Student: The target is a plasmid stabilization protein from Cytophagales.

Target sequence: MKIQSHGSFERDLKKLPDAVLDEIEKIYVAIEEAQSLNDLTYSVRKMEGNKKLKAFRLRLGENSDYRIGFYLEGDTVVLSRILNRKDIYKKFPPKK

Starting nanobody sequence: EVQLVESGGGLVQAGGSLRLSCVASGITSGIPKMAWYRQPPGNERDWVATIVIGFEFYADSVKGRFTVSRDNAKNTLYLQMNSLEPEDTATYYCWDNRNKIWGQGTLVTVSS

The predicted pose of the binder on its target:
Amino acid sequence: MKIQSHGSFERDLKKLPDAVLDEIEKIYVAIEEAQSLNDLTYSVRKMEGNKKLKAFRLRLGENSDYRIGFYLEGDTVVLSRILNRKDIYKKFPPKK
Amino acid sequence: EVQLVESGGGLVQAGGSLRLSCVASGITSGIPKMAWYRQPPGNERDWVATIVIGFEFYADSVKGRFTVSRDNAKNTLYLQMNSLEPEDTATYYCWDNRNKIWGQGTLVTVSS
């Protein structure tokens, strides 16, 4: 799948520990190689609300406290946030 | 023991280009976050560019002129510097965020 990112995702990345960055790099490669979300071995949860823009949360590992918030637009994954569990539930998807 | 060795510095005329390399040795896995800094003569070390995974970040003073990249197979970080200006004269250092280590630096001198 194709990957794009919001500026918010890039700012979030700068703050992360190296162990978390290592896992995000694996996920990035996995997304590039995948034909669909179903090809991913990570836990992915669809978020409710916006019918036009499908929002998802990906858990970095079975016991990870970190989540990637992203949108799926056709065959393109748009990375929006990378935050711990507490913060991702507050901040992604953005509320109106 | 992780070590960083920069190379590719030298004397270049204004408007010219250089490509710096930083080879990391003694690592057991990839380094997801690395950066370039520079220290102009008599000044503090300034941030130049950072690469995090596949994402590149630049200081405003170098945007559009410099490109950071890496080759994970070679454990090498690159800095392509184009349209060099005399103000780019500095010792350039690479930084490994995981191990919190600096390389020894490579001197870039840009003459007018």
């Amino acid at each position: 799948m194709k990957i794009q990112s919001h500026g918010s995702f890039e700012r979030d990345l700068k703050k992360l520990p190296d162990a978390v960055l290592d896992e995000i790099e694996k996920i990035y490669v996995a997304i590039e190689e995948a034909q669909s979300l179903n090809d991913l071995t990570y836990s992915v949860r669809k978020m409710e609300g916006n019918k036009k823009l499908k929002a998802f949360r990906l858990r970095l590992g079975e016991n990870s406290d970190y989540r990637i918030g992203f949108y799926l637009e056709g065959d393109t994954v748009v990375l929006s946030r990378i935050l711990n569990r507490k913060d991702i539930y507050k901040k992604f998807p953005p509320k109106k | 023991e992780v070590q960083l060795v920069e190379s590719g510095g030298g004397l270049v005329q204004a408007g010219g280009s250089l490509r710096l390399s930083c080879v990391a040795s003694g690592i057991t896995s990839g380094i997801p976050k690395m950066a370039w800094y520079r220290q102009p003569p008599g000044n503090e070390r300034d941030w130049v560019a950072t690469i995090v995974i596949g994402f590149e970040f630049y200081a405003d003073s170098v945007k559009g002129r410099f490109t950071v990249s890496r080759d994970n197979a070679k454990n090498t970080l690159y800095l392509q510097m184009n349209s060099l200006e005399p103000e780019d004269t500095a010792t350039y250092y690479c930084w490994d965020n995981r191990n919190k280590i600096w390389g020894q630096g490579t001197l870039v001198t840009v003459s007018s």

Tutor: All structures and binding outcomes here are computed predictions, not measurements.

Student: Numbering sequentially along each chain, the first round changes the binder's Gly54 to Val, in CDR2. What happens?

Tutor: The starting design has no reliable placement on the target, so Gly54 has no contacts to compare. The mutant is predicted to bind better and becomes the parent sequence. Val54 rests against the target's Tyr28, probably giving that ring a nonpolar partner that glycine cannot supply.

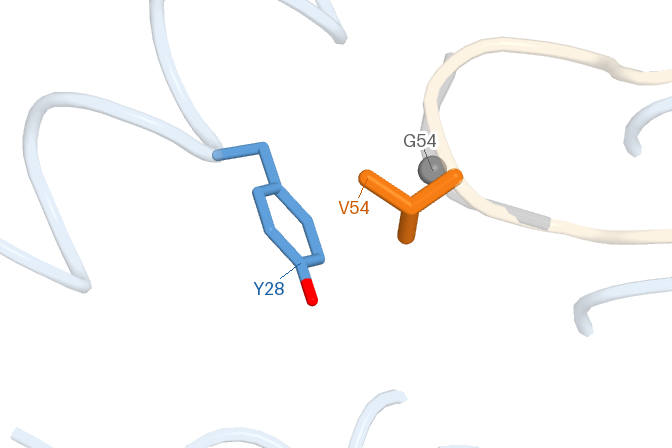
Gly54 to Val beside target Tyr28, with the old residue in gray, the new in orange and the target's in blue. Only one of the repeated predictions is pictured each time, with dashes for its possible hydrogen bonds; a bond that most other predictions lack is treated as absent in the text.

Student: Also in CDR2, Val52 touches the target's Leu21. What about Val52 to Ile?

Tutor: This design is predicted to bind far better, so the mutation is carried forward. Ile52 keeps Leu21 and also reaches the target's Leu13 and Lys14. Its extra carbon likely fills out a hydrophobic patch formed by the two leucines and the nonpolar stem of the lysine.

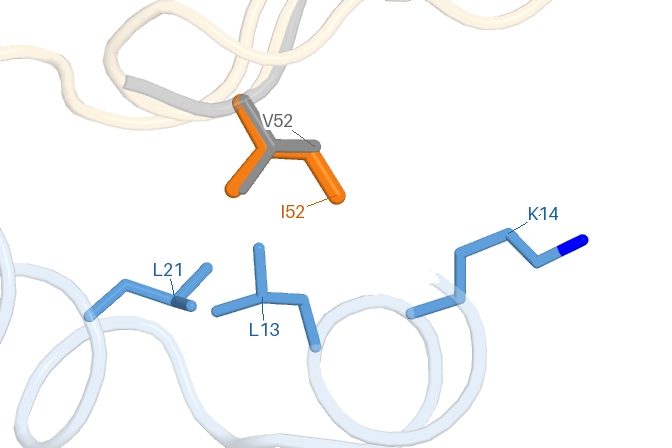
Val52 to Ile, with target Leu13, Lys14 and Leu21.

Student: How does Arg98 to Lys fare, in CDR3?

Tutor: Arg98 lies against the target's Asp18 and forms a salt bridge with its Asp22. With lysine, predicted binding is about the same, and the parent sequence keeps arginine. Lys98 retains both interactions and adds a backbone hydrogen bond to Asp18, suggesting that either positive side chain suits this acidic spot.

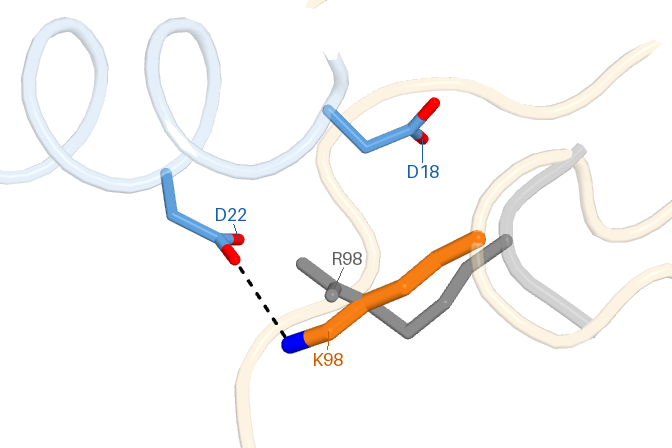
Arg98 to Lys, with target Asp18 and Asp22.

Student: The binder's Ile52 sits against target Leu13, Lys14 and Leu21. What does Ile52 to Glu do?

Tutor: The variant is predicted to bind far worse, and Ile52 stays. No dependable bound arrangement emerges. Although Lys14 offers an opposite charge, burying a carboxylate beside two leucines probably costs too much.

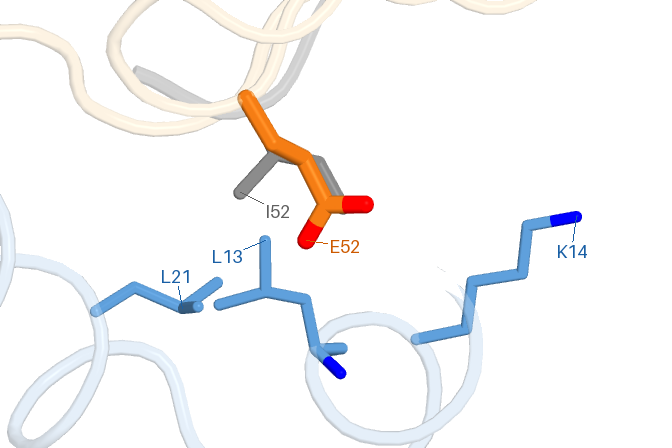
Ile52 to Glu, with target Leu13, Lys14 and Leu21.

Student: And Arg98 to Glu, where the binder meets target Asp18 and Asp22?

Tutor: It is predicted to bind far worse than the parent sequence and is dropped. Glu98 still touches Asp18, but the salt bridge is gone and its negative charge sits near both aspartates. Repulsion is the likely problem.

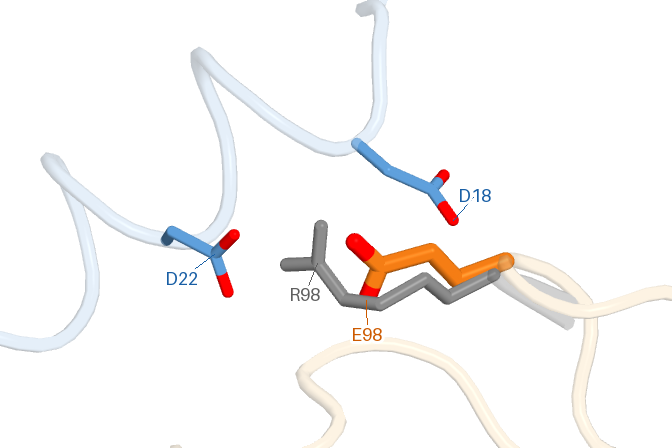
Arg98 to Glu, with target Asp18 and Asp22.

Student: What comes of Phe55 to Leu, in CDR2?

Tutor: Phe55 has a broad footprint, touching the target's Ser5, Phe9, Glu10, Leu13 and Tyr28. With leucine the nanobody is predicted to bind far worse, so the mutation is discarded. Leu55 holds only Phe9 and Glu10. It is still hydrophobic, but apparently cannot span the site as a flat ring does.

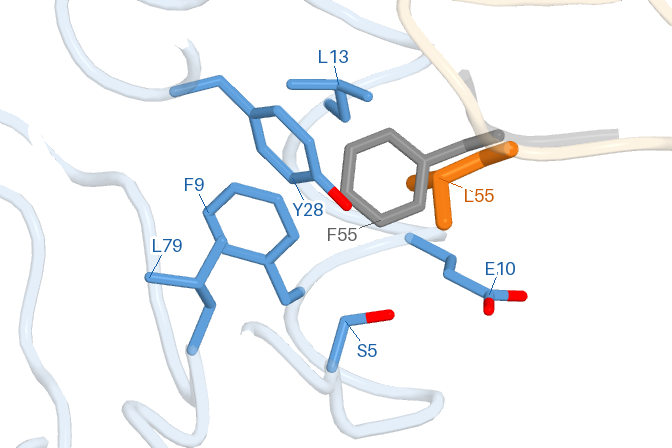
Phe55 to Leu, with target Ser5, Phe9, Glu10, Leu13, Tyr28 and Leu79.

Student: Starting from that same phenylalanine and its contacts, what about Phe55 to His?

Tutor: Predicted binding hardly changes, and the parent sequence stands. His55 lies against the target's Glu10, Leu13 and Tyr28, and hydrogen bonds to Glu10 and Tyr28. Keeping an aromatic ring and adding polar bonds may offset the lost contact with Ser5 and Phe9.

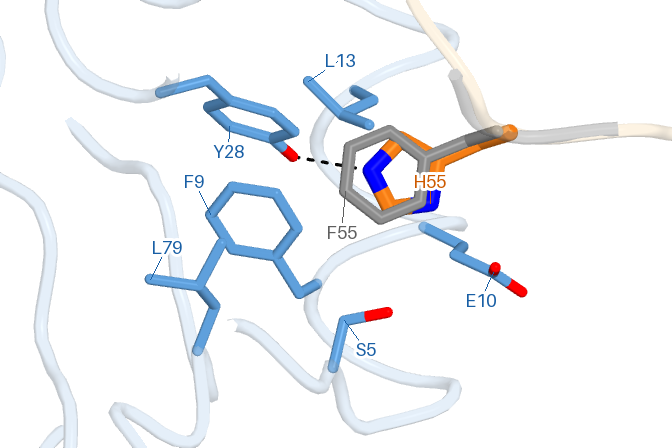
Phe55 to His, with target Ser5, Phe9, Glu10, Leu13, Tyr28 and Leu79.

Student: Further along CDR2, Phe57 leans on the target's Glu10 and Lys14. How does Phe57 to Arg turn out?

Tutor: This mutant is predicted to bind far worse and is set aside. It cannot be placed on the target with confidence, so any reason is tentative. Arginine could pair with Glu10, but it may repel Lys14, and it removes a ring that can cover the stems of both.

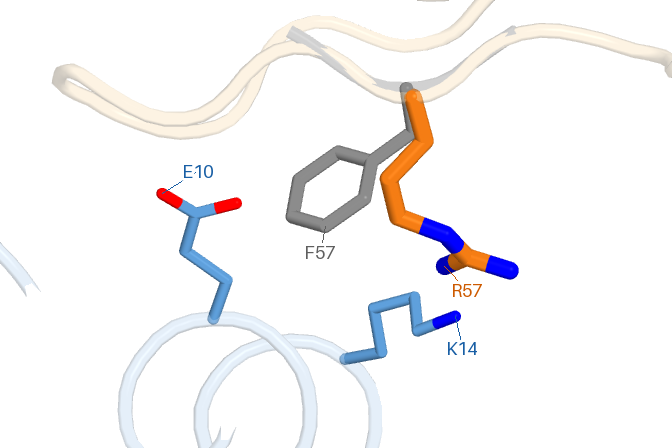
Phe57 to Arg, overlaid on the parent's pose, with target Glu10 and Lys14.

Student: Back at the binder residue facing target Leu13, Lys14 and Leu21, what does Ile52 to Ser give?

Tutor: A design that is predicted to bind far worse, so isoleucine remains. There is no trustworthy pose to inspect, but serine is probably too short and polar for the leucine patch.

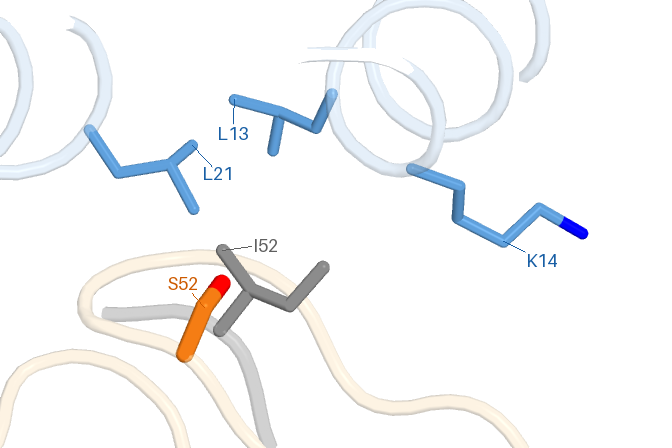
Ile52 to Ser, overlaid on the parent's pose, with target Leu13, Lys14 and Leu21.

Student: This round takes Phe57 to Asn, replacing the ring that touches target Glu10 and Lys14. What is the result?

Tutor: It is predicted to bind far worse, and Phe57 is retained. Asn57 only grazes Lys14. Elsewhere, the binder's Asn72 gains a hydrogen bond to target Glu25, and its Arg98 a backbone hydrogen bond to target Asp18. These seem unable to make up for the ring's packing.

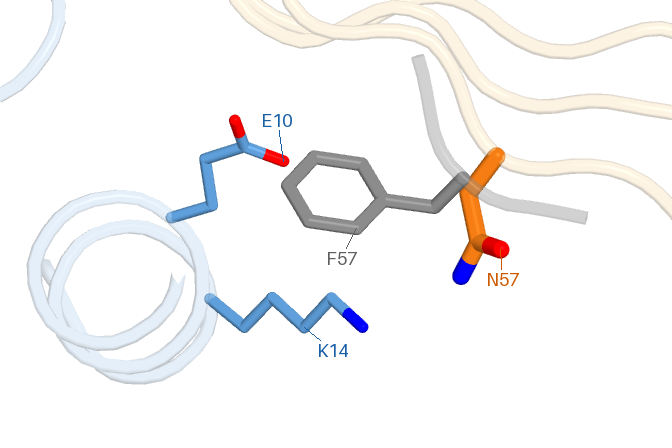
Phe57 to Asn, with target Glu10 and Lys14.

Student: What about Phe55 to Trp, at the binder position touching target Ser5, Phe9, Glu10, Leu13 and Tyr28?

Tutor: The tryptophan version is predicted to bind better and becomes the parent sequence. Trp55 keeps all those contacts, reaches the target's Leu79 and hydrogen bonds to Ser5. Taken with leucine and histidine, this suggests a site that favors an aromatic ring and has room for a larger one.

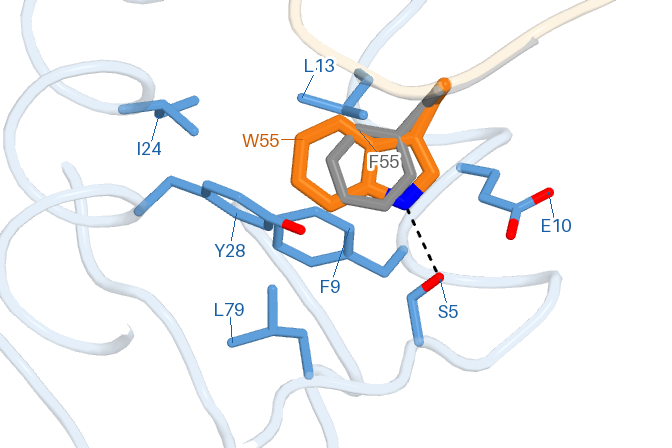
Phe55 to Trp, with target Ser5, Phe9, Glu10, Leu13, Ile24, Tyr28 and Leu79.

Student: In CDR1, Gly30 just brushes the target's Asp22. What does Gly30 to Ser do?

Tutor: The design is predicted to bind about as well as before, so glycine stays. Ser30 hydrogen bonds to target Glu25, while the binder's Pro32 and Arg98 lose their packing against target Asp18. The gain and the losses may cancel.

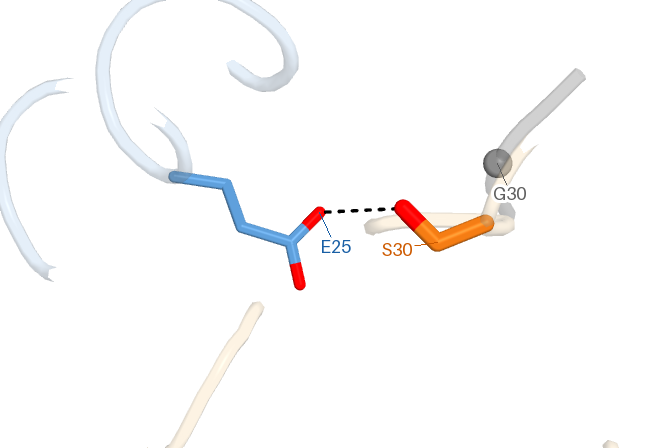
Gly30 to Ser, with target Glu25.

Student: And next door in the binder, Ser29 to Glu?

Tutor: Ser29 makes no consistent contact with the target. The mutation leaves predicted binding essentially unchanged and is not adopted. Glu29 finds no lasting partner either, which probably explains why its charge is tolerated.

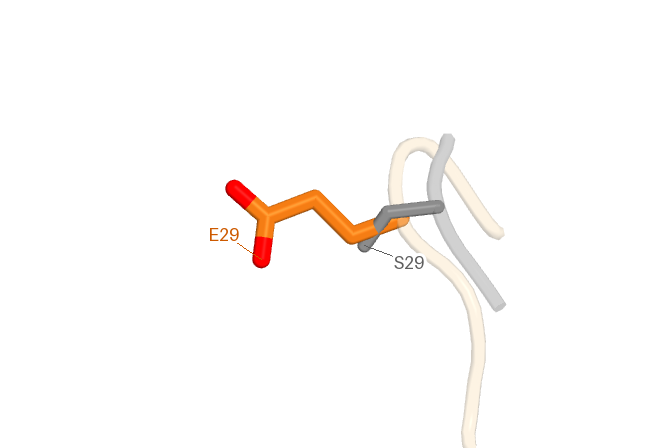
Ser29 to Glu, with no target residue near enough to draw.

Student: How does Ile52 to Ala go, given the isoleucine's contacts with target Leu13, Lys14 and Leu21?

Tutor: With alanine the binder is predicted to bind far worse, and the parent sequence is kept. Again no reliable pose appears. Since alanine is nonpolar, the inference is that this position needs bulk as well as hydrophobic character.

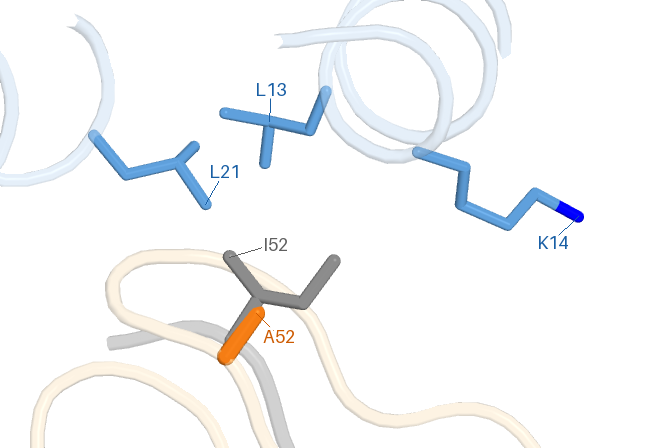
Ile52 to Ala, overlaid on the parent's pose, with target Leu13, Lys14 and Leu21.

Student: The binder's Arg98 still touches target Asp18 and pairs with Asp22. What about Arg98 to His?

Tutor: That one is predicted to bind worse and is not kept. His98 makes a backbone hydrogen bond to Asp18 but no salt bridge, and the binder's Pro32 shifts from Asp18 to Asp22. Histidine is shorter and mostly uncharged at neutral pH, so it probably complements the aspartates less well.

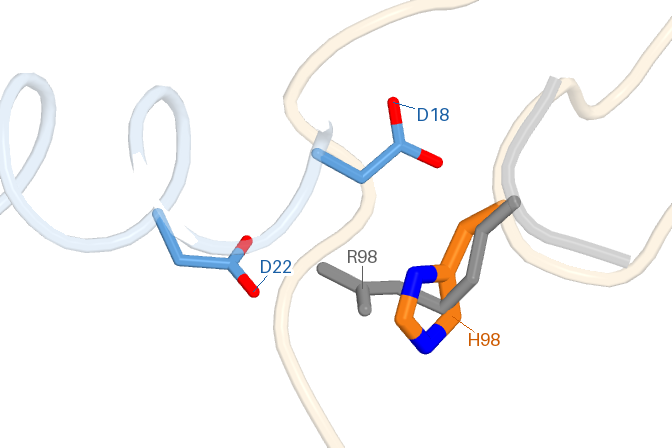
Arg98 to His, with target Asp18 and Asp22.

Student: In CDR2, Ile53 contacts the target's Ile24 and Glu25. What follows from Ile53 to Thr?

Tutor: The mutant is predicted to bind far worse, so Ile53 remains. Thr53 keeps Glu25 but trades Ile24 for target Tyr28. Other binder residues shift too: Trp55 picks up Ile24, Ile52 loses Lys14, Pro32 moves from Asp18 to Asp22, and Arg98 stops packing against Asp18. A smaller, more polar side chain here may unsettle how the whole nanobody sits.

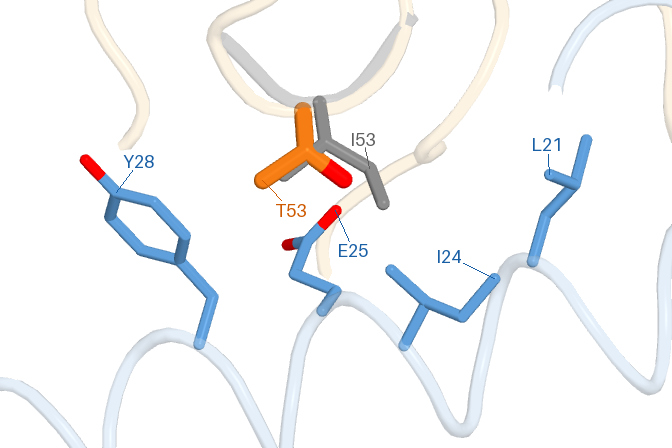
Ile53 to Thr, with target Leu21, Ile24, Glu25 and Tyr28.

Student: And Arg98 to Val, replacing the binder's partner for target Asp18 and Asp22?

Tutor: It is predicted to bind worse, and arginine stays. Val98 scarcely reaches Asp18, and the binder's Pro32 loses its contact there. The binder's Lys100 gains a salt bridge with Asp18, but that apparently does not replace what arginine provides.

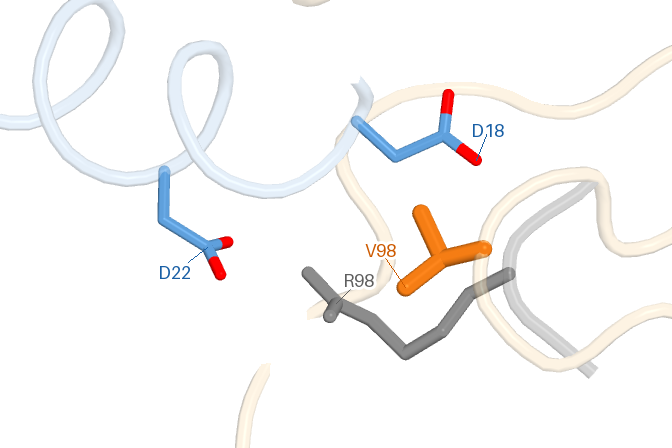
Arg98 to Val, with target Asp18 and Asp22.

Student: Where does that leave the design?

Tutor: The best overall combines Gly54 to Val, Val52 to Ile and Phe55 to Trp. It is predicted to bind far better than the start, with a confidently modelled interface.

Final sequence: EVQLVESGGGLVQAGGSLRLSCVASGITSGIPKMAWYRQPPGNERDWVATIIIVWEFYADSVKGRFTVSRDNAKNTLYLQMNSLEPEDTATYYCWDNRNKIWGQGTLVTVSS

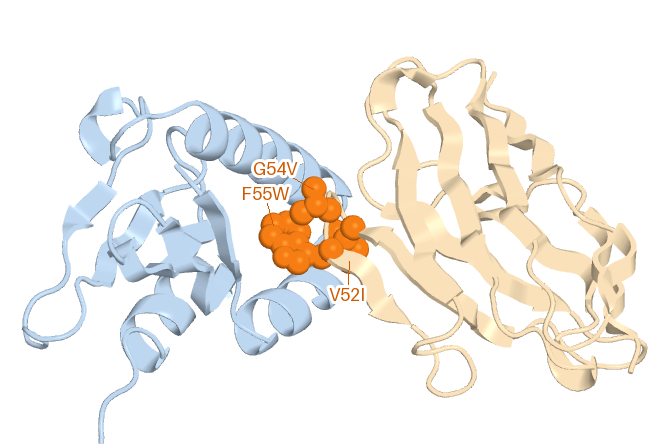
The whole final complex, with the target in pale blue, the binder in pale orange and the side chains that differ from the start as orange spheres.

Student: So what does this target want from a binder?

Tutor: The predictions favor a hydrophobic, aromatic CDR2 laid against a mostly helical site. The binder's Ile52 covers target Leu13, Lys14 and Leu21, its Ile53 meets Ile24 and Glu25, and its Val54 meets Tyr28. Position 55 favors a ring, with tryptophan the best of those tried, and position 57 favors phenylalanine over target Glu10 and Lys14.

Beside that core, they favor arginine or lysine at binder position 98, facing target Asp18 and Asp22. The final model also has binder Pro32 and Lys33 against target Leu21, binder Asn97 hydrogen bonded to Asp18, and framework Arg70 in a salt bridge with Glu25, though no round mutates those positions.

The predictions argue against small or polar residues at 52, threonine at 53, leucine at 55, and arginine or asparagine at 57. At 98 they disfavor removing the positive charge, and reversing it even more.